An arginine stood out on a loop of the target, the Aspergillus allergen Asp f 15, at a site it shared with a proline-bearing loop and a hydrophobic patch. The binder was a 77-residue minibinder. All structures and binding effects described here were computed, not measured.

Target: MKSFASALAVLSVFYSSALASPVEATTEAAEAAEAVSVSVSYDTVFDTGSQSIDTVSCSNLNYATFADIPGFPNIGGAPTVSGWGSPNCGKCYQLTYGSTSIYVTAIDAAPGGFNIAEAAMNSLTNNQAVALGRVTATYTEVDSSFCV

Starting binder: DEKEIEKLIKNILEGKFKKISLTKEIVQKIFKVIKEYLESEGKYEQYKKAEELYEKFKNLKFIPLSLRQELKYILGI

The two are predicted to dock like this:
């Protein structure tokens, strides 16, 4: 007598091995890293989508204007960028102020601390960018997929 | 040349951004002019902040956009 269990075992092998866990690839959280205290200020030049990449330290990135940069207008200068062509050009940083976090693409040197678009500073500070001018926040590097 | 440095500072503050090569001498002169102004105005706390900022910027080879905002911050404008 043929076994019904043999047919189920073959189907189970194909089913379990081929289709497991596609959701896990799409739910990866930001990598944990130590947060670093930093000054954050804003400049409206980073809100200007037509601004040429040639005006910043990271002009080696393959973009023409700020509007082309992943995550625009959440872009700015970062203290991790040491100068023209820094290996930290284009990296994604999570900035945290109080309970609010944003993701900023680094495109320029900023030895005094992050200098970001006003729109990004407003997102970080609940629309208090102009009123505050400058805040102390924390930052950590995260995967580039967060800066979109 | 202090007059050339003052013109450069004015252009930075006005947002006239362009790729400008820096030397240690030029950076020193920028901060010298800024500190002399702050001292003449009796703004000694901002003078100290300008000294701290100079140490962070002194080795840069070009003017980053962030220098504008840092100078505005220490000048109170």
């Amino acid at each position: 007598m043929k076994s019904f269990a043999s047919a189920l075992a073959v189907l189970s092998v194909f089913y379990s091995s081929a289709l497991a866990s596609p959701v896990e690839a799409t739910t990866e959280a930001a990598e944990a890293a130590e947060a670093v205290s930093v000054s954050v200020s804003y400049d409206t030049v980073f809100d200007t989508g037509s601004q040429s990449i040639d005006t910043v330290s990271c002009s080696n990135l393959n973009y023409a204007t700020f509007a082309d940069i992943p995550g625009f207008p959440n872009i700015g200068g970062a203290p991790t960028v040491s100068g023209w062509g820094s290996p930290n050009c284009g990296k994604c940083y999570q900035l945290t102020y109080g309970s609010t976090s944003i993701y900023v693409t680094a495109i320029d040197a900023a030895p005094g601390g992050f200098n970001i678009a006003e729109a990004a500073m407003n997102s970080l500070t609940n629309n208090q960018a102009v009123a505050l001018g400058r805040v102390t926040a924390t930052y950590t590097e995260v995967d580039s997929s967060f800066c979109v | 040349d202090e007059k050339e440095i003052e013109k450069l500072i004015k252009n930075i503050l006005e947002g006239k951004f362009k790729k400008i090569s820096l030397t240690k001498e030029i950076v020193q002169k920028i901060f010298k002019v800024i500190k002399e102004y702050l001292e003449s105005e009796g703004k000694y706390e901002q003078y100290k902040k300008a000294e701290e900022l100079y140490e962070k910027f002194k080795n840069l080879k070009f003017i980053p956009l962030s220098l504008r905002q840092e100078l505005k911050y220490i000048l109170g404008i």

Initially, the binder's fourth helix met target Arg134 with Glu70 and Tyr73, target Asp43 with Arg68, and the target's Val45, Phe46 and Val56 patch with Leu65. Binder Lys56, Phe57 and Leu60 gathered around target Pro111. Each mutant was built on and compared with the template, the best design at that point.

## Mutant E70M

Flag on E70M: possible large loss of predicted affinity. Binder Glu70 had formed a salt bridge with target Arg134, and with methionine the binder could not be placed reliably. Losing the charge pair was the likely cause.

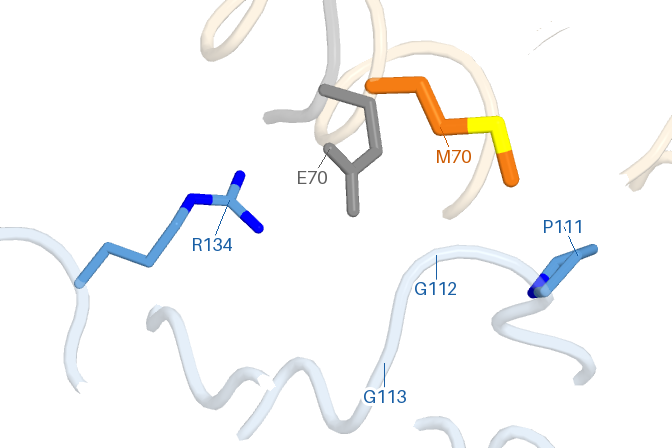
E70M on the earlier pose, with the old side chain gray, the new one orange, and target Pro111, Gly112, Gly113 and Arg134 blue. Here and below, any dashes link polar atoms that lie close in one sampled model; some don't hold up in repeat predictions, and the text doesn't count them.

## Mutant K19I+F57H+F62H

K19I+F57H+F62H binding outlook: predicted negative. The binder's new histidines still lay against target Pro111 and Trp84, though their more polar rings may have suited these surfaces less. Binder loop residue 19 lost its glancing contacts, the pose moved, and binder Phe17 left target Val45.

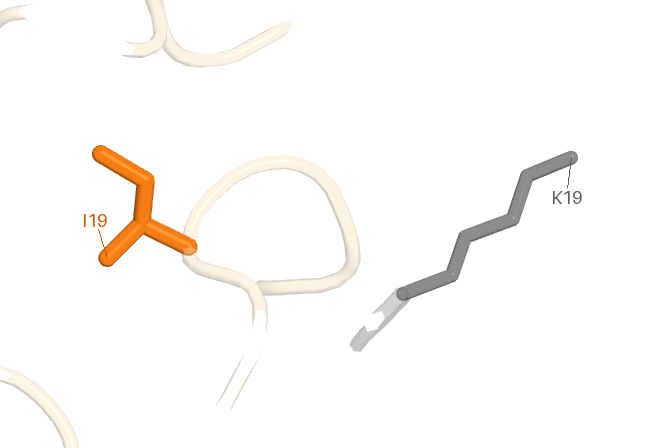
K19I, with no target residue near enough to draw.

## Mutant Q46E+L65Y+E70D

Modeled here was Q46E+L65Y+E70D, which appeared to enhance binding. Binder Tyr65 kept leucine's contacts, added packing against target Thr55, and hydrogen-bonded to target Gln51 and Thr55. Binder Asp70 retained the bridge to target Arg134, which gained a backbone hydrogen bond with binder Gln69. Binder residue 46 had no lasting contact. Fuller coverage of the patch plausibly helped, though no mutation was isolated. This became the template.

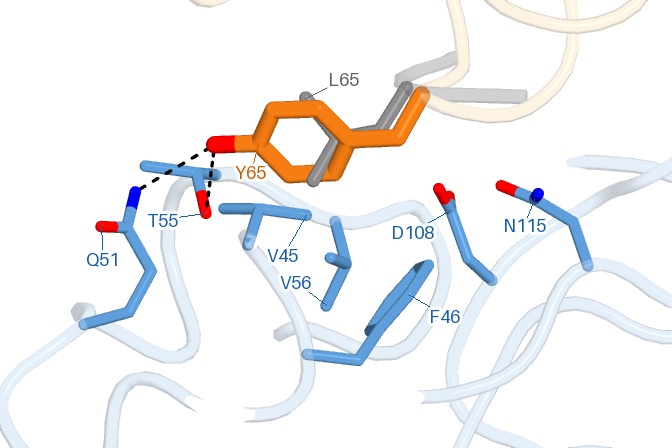
L65Y among target Val45, Phe46, Gln51, Thr55 and Val56.

## Mutant Y37L+F57W+Y73E

The Y37L+F57W+Y73E mutant's predicted binding fell far below the template's. Binder Glu73 added a salt bridge to target Arg134, but binder Gln69 lost its backbone bond there. Binder Trp57 stayed on target Pro111, and binder residue 37 remained off the interface. The extra charge pair apparently could not offset the other changes.

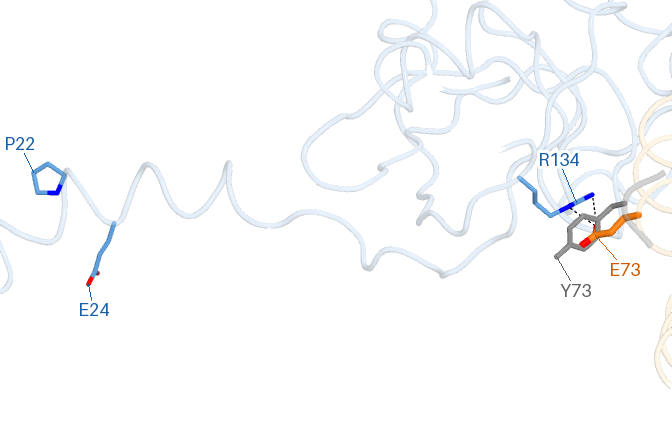
Y73E with target Pro22, Glu24 and Arg134.

## Mutant Y73K

With Y73K, the modeled association deteriorated sharply. Binder Tyr73 had rested against target Arg134, while lysine gave no dependable pose. Aromatic rings pack well against arginine, so losing the ring probably hurt, perhaps compounded by charge repulsion.

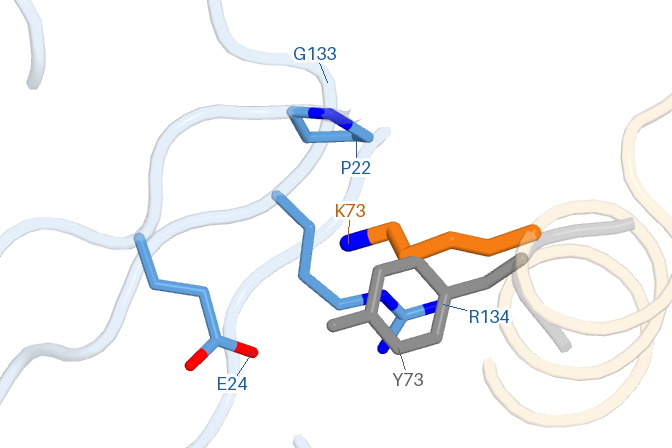
Y73K on the earlier pose, with target Pro22, Glu24, Gly133 and Arg134.

## Mutant F57H+Y73L+I77L

Flag on F57H+Y73L+I77L: possible steep drop in computed affinity. Binder His57 and Leu73 still touched target Pro111 and Arg134, respectively, and binder residue 77 made no stable contact. Binder Gln69 traded target Asp43 for Ser41 and Tyr42. Leucine may have been a poor substitute for the ring, but its effect was not isolated.

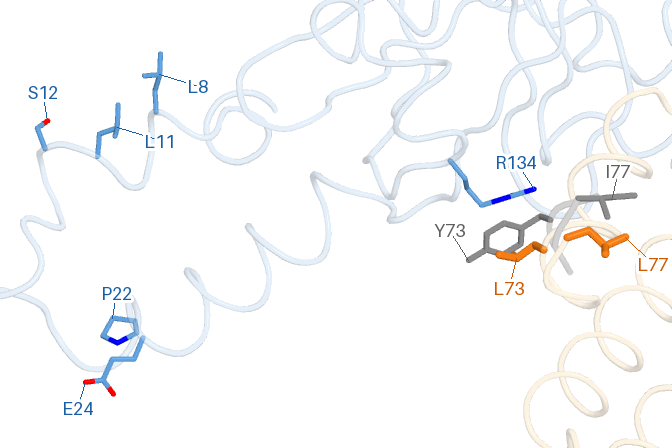
Y73L+I77L with target Leu8, Leu11, Pro22 and Arg134.

## Mutant S40D+K56T+P64F

S40D+K56T+P64F binding outlook: predicted strongly negative. Binder Thr56 and Phe64 kept their predecessors' contacts with target Pro111 and Ala109, and binder residue 40 stayed clear. However, binder Leu60 left target Pro111 and binder Tyr65 left target Thr55. Replacing the rigid proline may have unsettled the loop before the fourth helix.

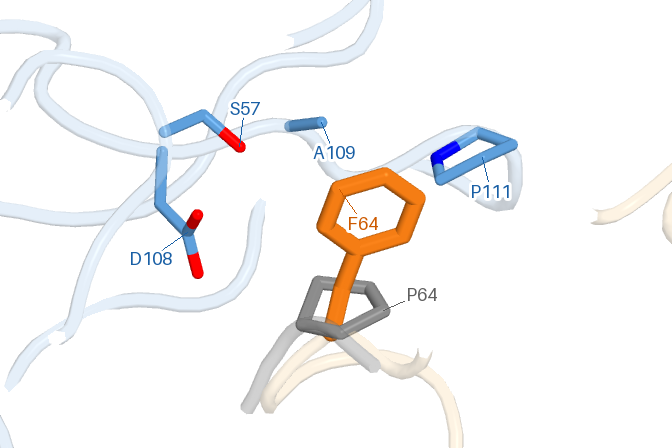
P64F with target Ser57, Asp108, Ala109 and Pro111.

## Mutant S66Q

Modeled here was S66Q, which appeared to impair binding severely. Binder Ser66 had nestled against target Ala110 and Asn115 and hydrogen-bonded to the Ala109 backbone. Glutamine bonded to target Ser41 instead and the binder shifted, suggesting little room for a longer side chain.

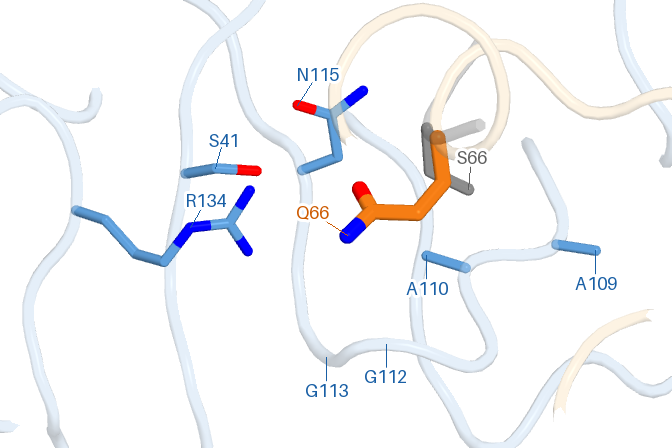
S66Q with target Ser41, Ala109, Ala110 and Asn115.

## Mutant K19P

The K19P mutant's predicted binding roughly paralleled the template's. Binder Lys19 had only grazed target Trp84, so proline probably gave up little. Binder Tyr65 also lost its hydrogen bond to target Thr55 without evident cost. The template was retained.

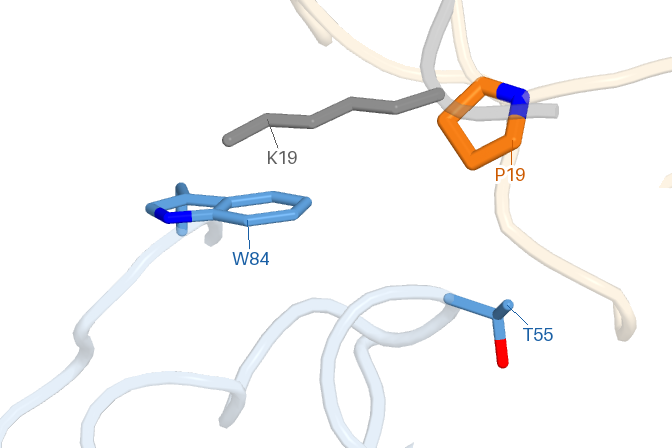
K19P with target Thr55 and Trp84.

## Mutant R68Y

With R68Y, the computed association weakened greatly. Binder Arg68 had formed a salt bridge with target Asp43, which the neutral tyrosine merely brushed. That charge pair therefore seemed important.

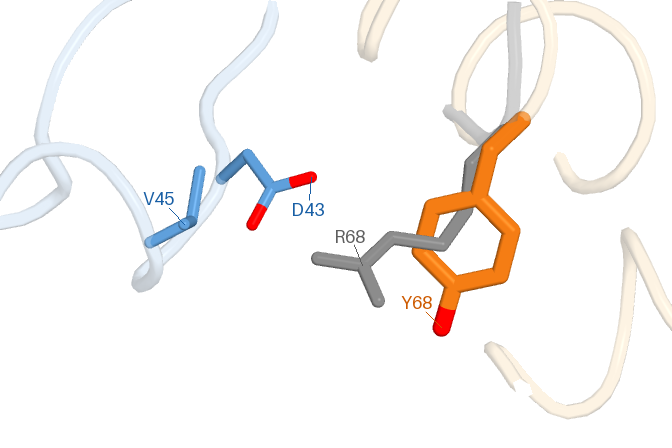
R68Y with target Asp43 and Val45.

## Mutant E6K

Flag on E6K: possible gain in predicted affinity. Neither residue at this position in the binder's first helix touched the target consistently, so contacts did not explain the result. The mutation joined the template.

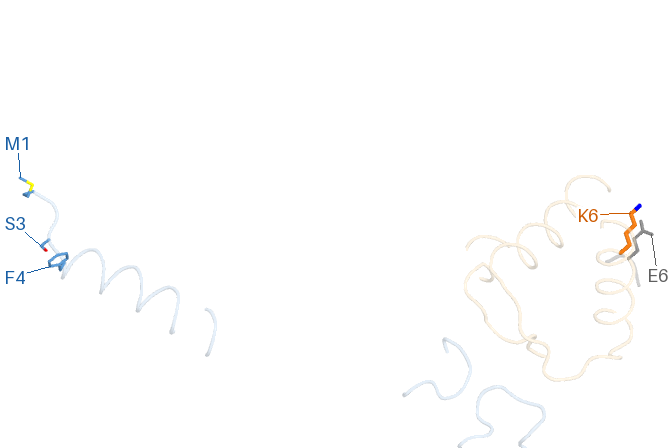
E6K with target Met1, Ser3 and Phe4.

## Mutant S66R+D70E+Y73A

S66R+D70E+Y73A binding outlook: predicted strongly negative. No reliable pose emerged. Binder Ser66, previously against target Ala110 and Asn115, became bulky, while binder residue 73 lost the ring that had met target Arg134. Both echoed earlier losses and were likelier causes than restoring the binder's original Glu70.

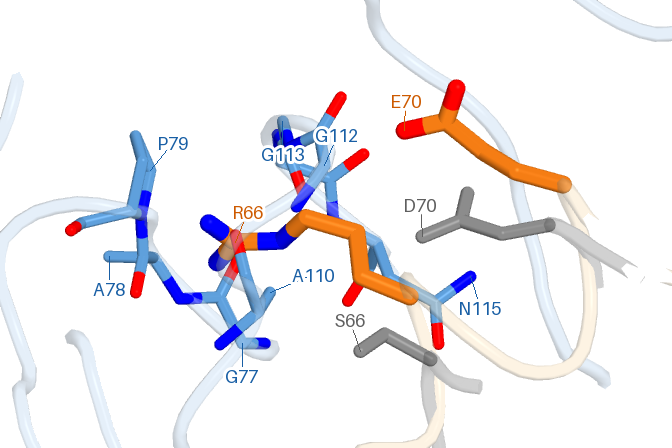
S66R+D70E on the earlier pose, with target Ala110, Gly112, Phe114 and Asn115.

## Mutant K19I+F57H+Q69R

Modeled here was K19I+F57H+Q69R, which appeared to impair binding greatly. Binder residue 69 gave up target Asp43, bonded to Ser41 and Asn115, and brought positive charge near Arg134, which lost its packing with binder Tyr73. Repulsion plausibly contributed. Binder residue 19 also lost a hydrogen bond to the target Asp54 backbone, while binder His57 remained on target Pro111.

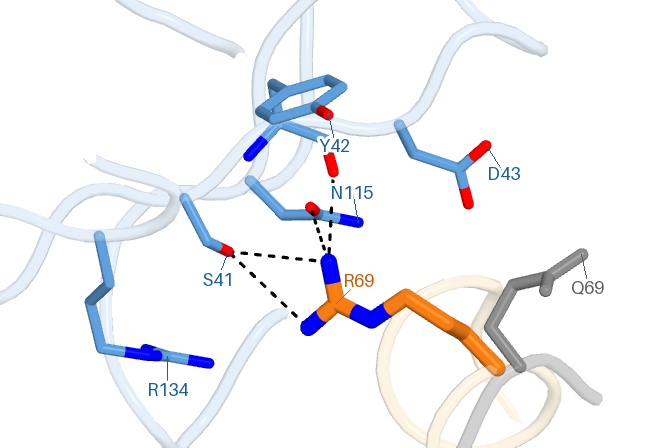
Q69R with target Ser41, Asp43, Asn115 and Arg134.

## Mutant K19Y+F57H+D70E

The K19Y+F57H+D70E mutant far underperformed the template in predicted binding. Binder Tyr19 skimmed target Thr55 instead of bonding to Asp54. Binder His57 and Glu70 kept their target partners, Pro111 and Arg134, but binder Gln69 lost its backbone bond to that arginine. These modest changes did not clearly explain so large a loss.

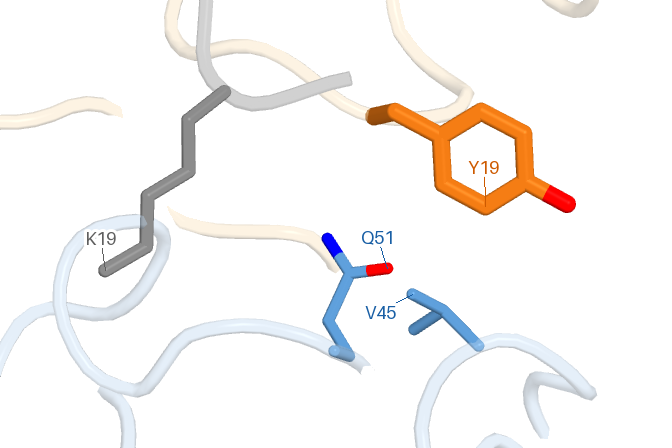
K19Y with target Val45 and Gln51.

## Mutant K56Y+P64S+D70S

With K56Y+P64S+D70S, the modeled association worsened greatly. Binder Tyr56 extended from target Pro111 to Gly112, and binder Ser64 added a hydrogen bond to the target Ala109 backbone. But binder Ser70 scarcely reached target Arg134, and the pose moved. The missing salt bridge may have outweighed the additions.

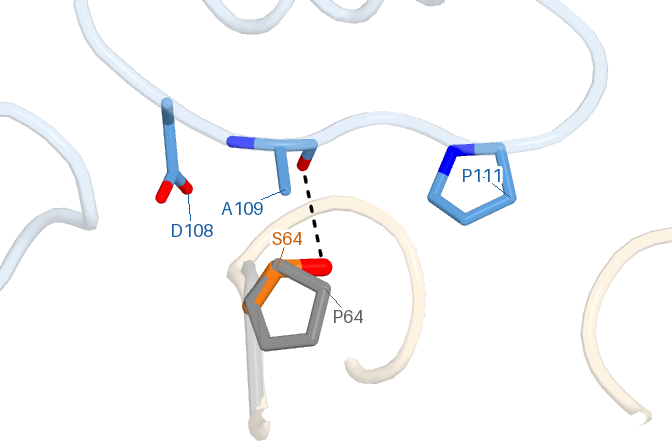
P64S with target Asp108, Ala109 and Pro111.

## Mutant N11D+K19I+F57Y

Flag on N11D+K19I+F57Y: possible gain in computed affinity. Binder Tyr57 stayed on target Pro111, binder residue 19 released target Asp54, and binder residue 11 remained out of contact. Binder Ile20 and Phe62 newly settled against target Thr55, with Phe62 also reaching Val56. This packing may have outweighed hydrogen bonds lost by binder Ser66 and Gln69, though no single mutation could be credited. All three entered the template.

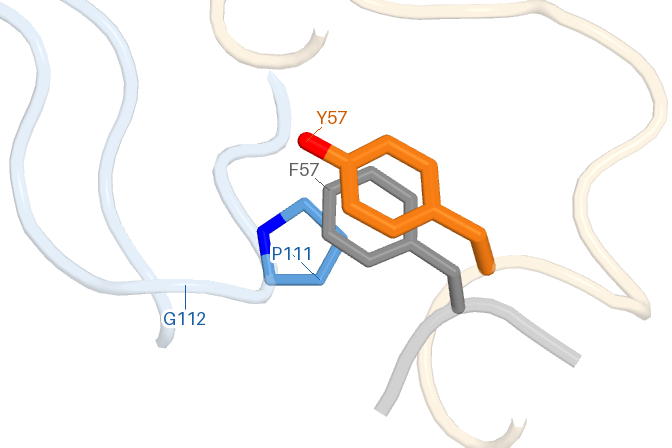
F57Y with target Pro111 and Gly112.

## Mutant Y65F

Y65F binding outlook: predicted roughly neutral. Binder Phe65 covered the same patch but lacked tyrosine's hydrogen bonds to target Gln51 and Thr55, suggesting that the ring mattered more than the hydroxyl. The template kept tyrosine.

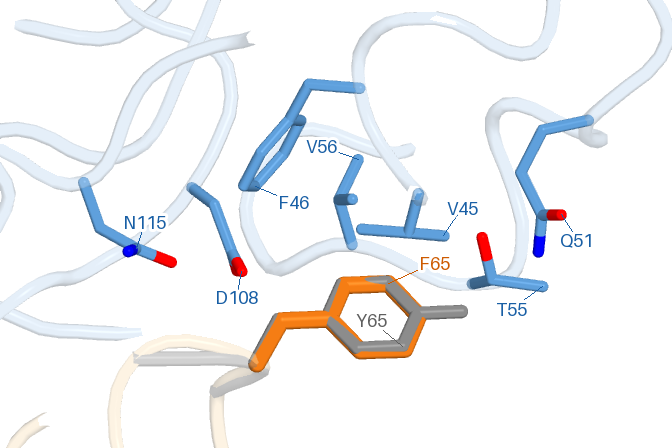
Y65F among target Val45, Phe46, Gln51, Thr55 and Val56.

## The resulting design

The best design carried E6K+N11D+K19I+Q46E+F57Y+L65Y+E70D and was predicted to bind far better than the starting binder, with a confidently modeled interface.

Final binder: DEKEIKKLIKDILEGKFKIISLTKEIVQKIFKVIKEYLESEGKYEEYKKAEELYEKYKNLKFIPYSLRQDLKYILGI

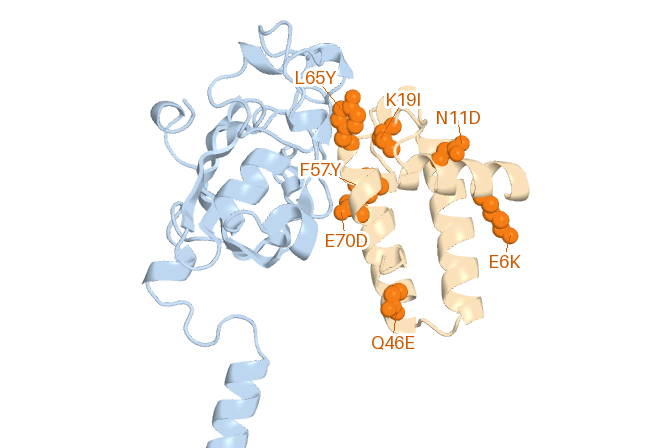
The whole final complex, with the target pale blue, the binder pale orange and the mutated side chains as orange spheres.

## What the predictions favored

The predictions favored an interface carried by the binder's fourth helix. Target Arg134 was best met by an acid at binder position 70 and tyrosine at 73, and target Asp43 by arginine at binder position 68. Binder position 66 suited a small serine, and 65 an aromatic ring, tyrosine or phenylalanine, over the hydrophobic patch. In support, binder Lys56, Tyr57 and Leu60 covered target Pro111, and binder Phe62 lay against target Thr55, Val56 and Trp84.

The clearest binder changes to avoid were removing the charge at 68 or 70, lengthening residue 66, and replacing Tyr73. Arginine at 69, histidine at 57 and replacement of Pro64 were also disfavored, though only ever seen alongside other mutations.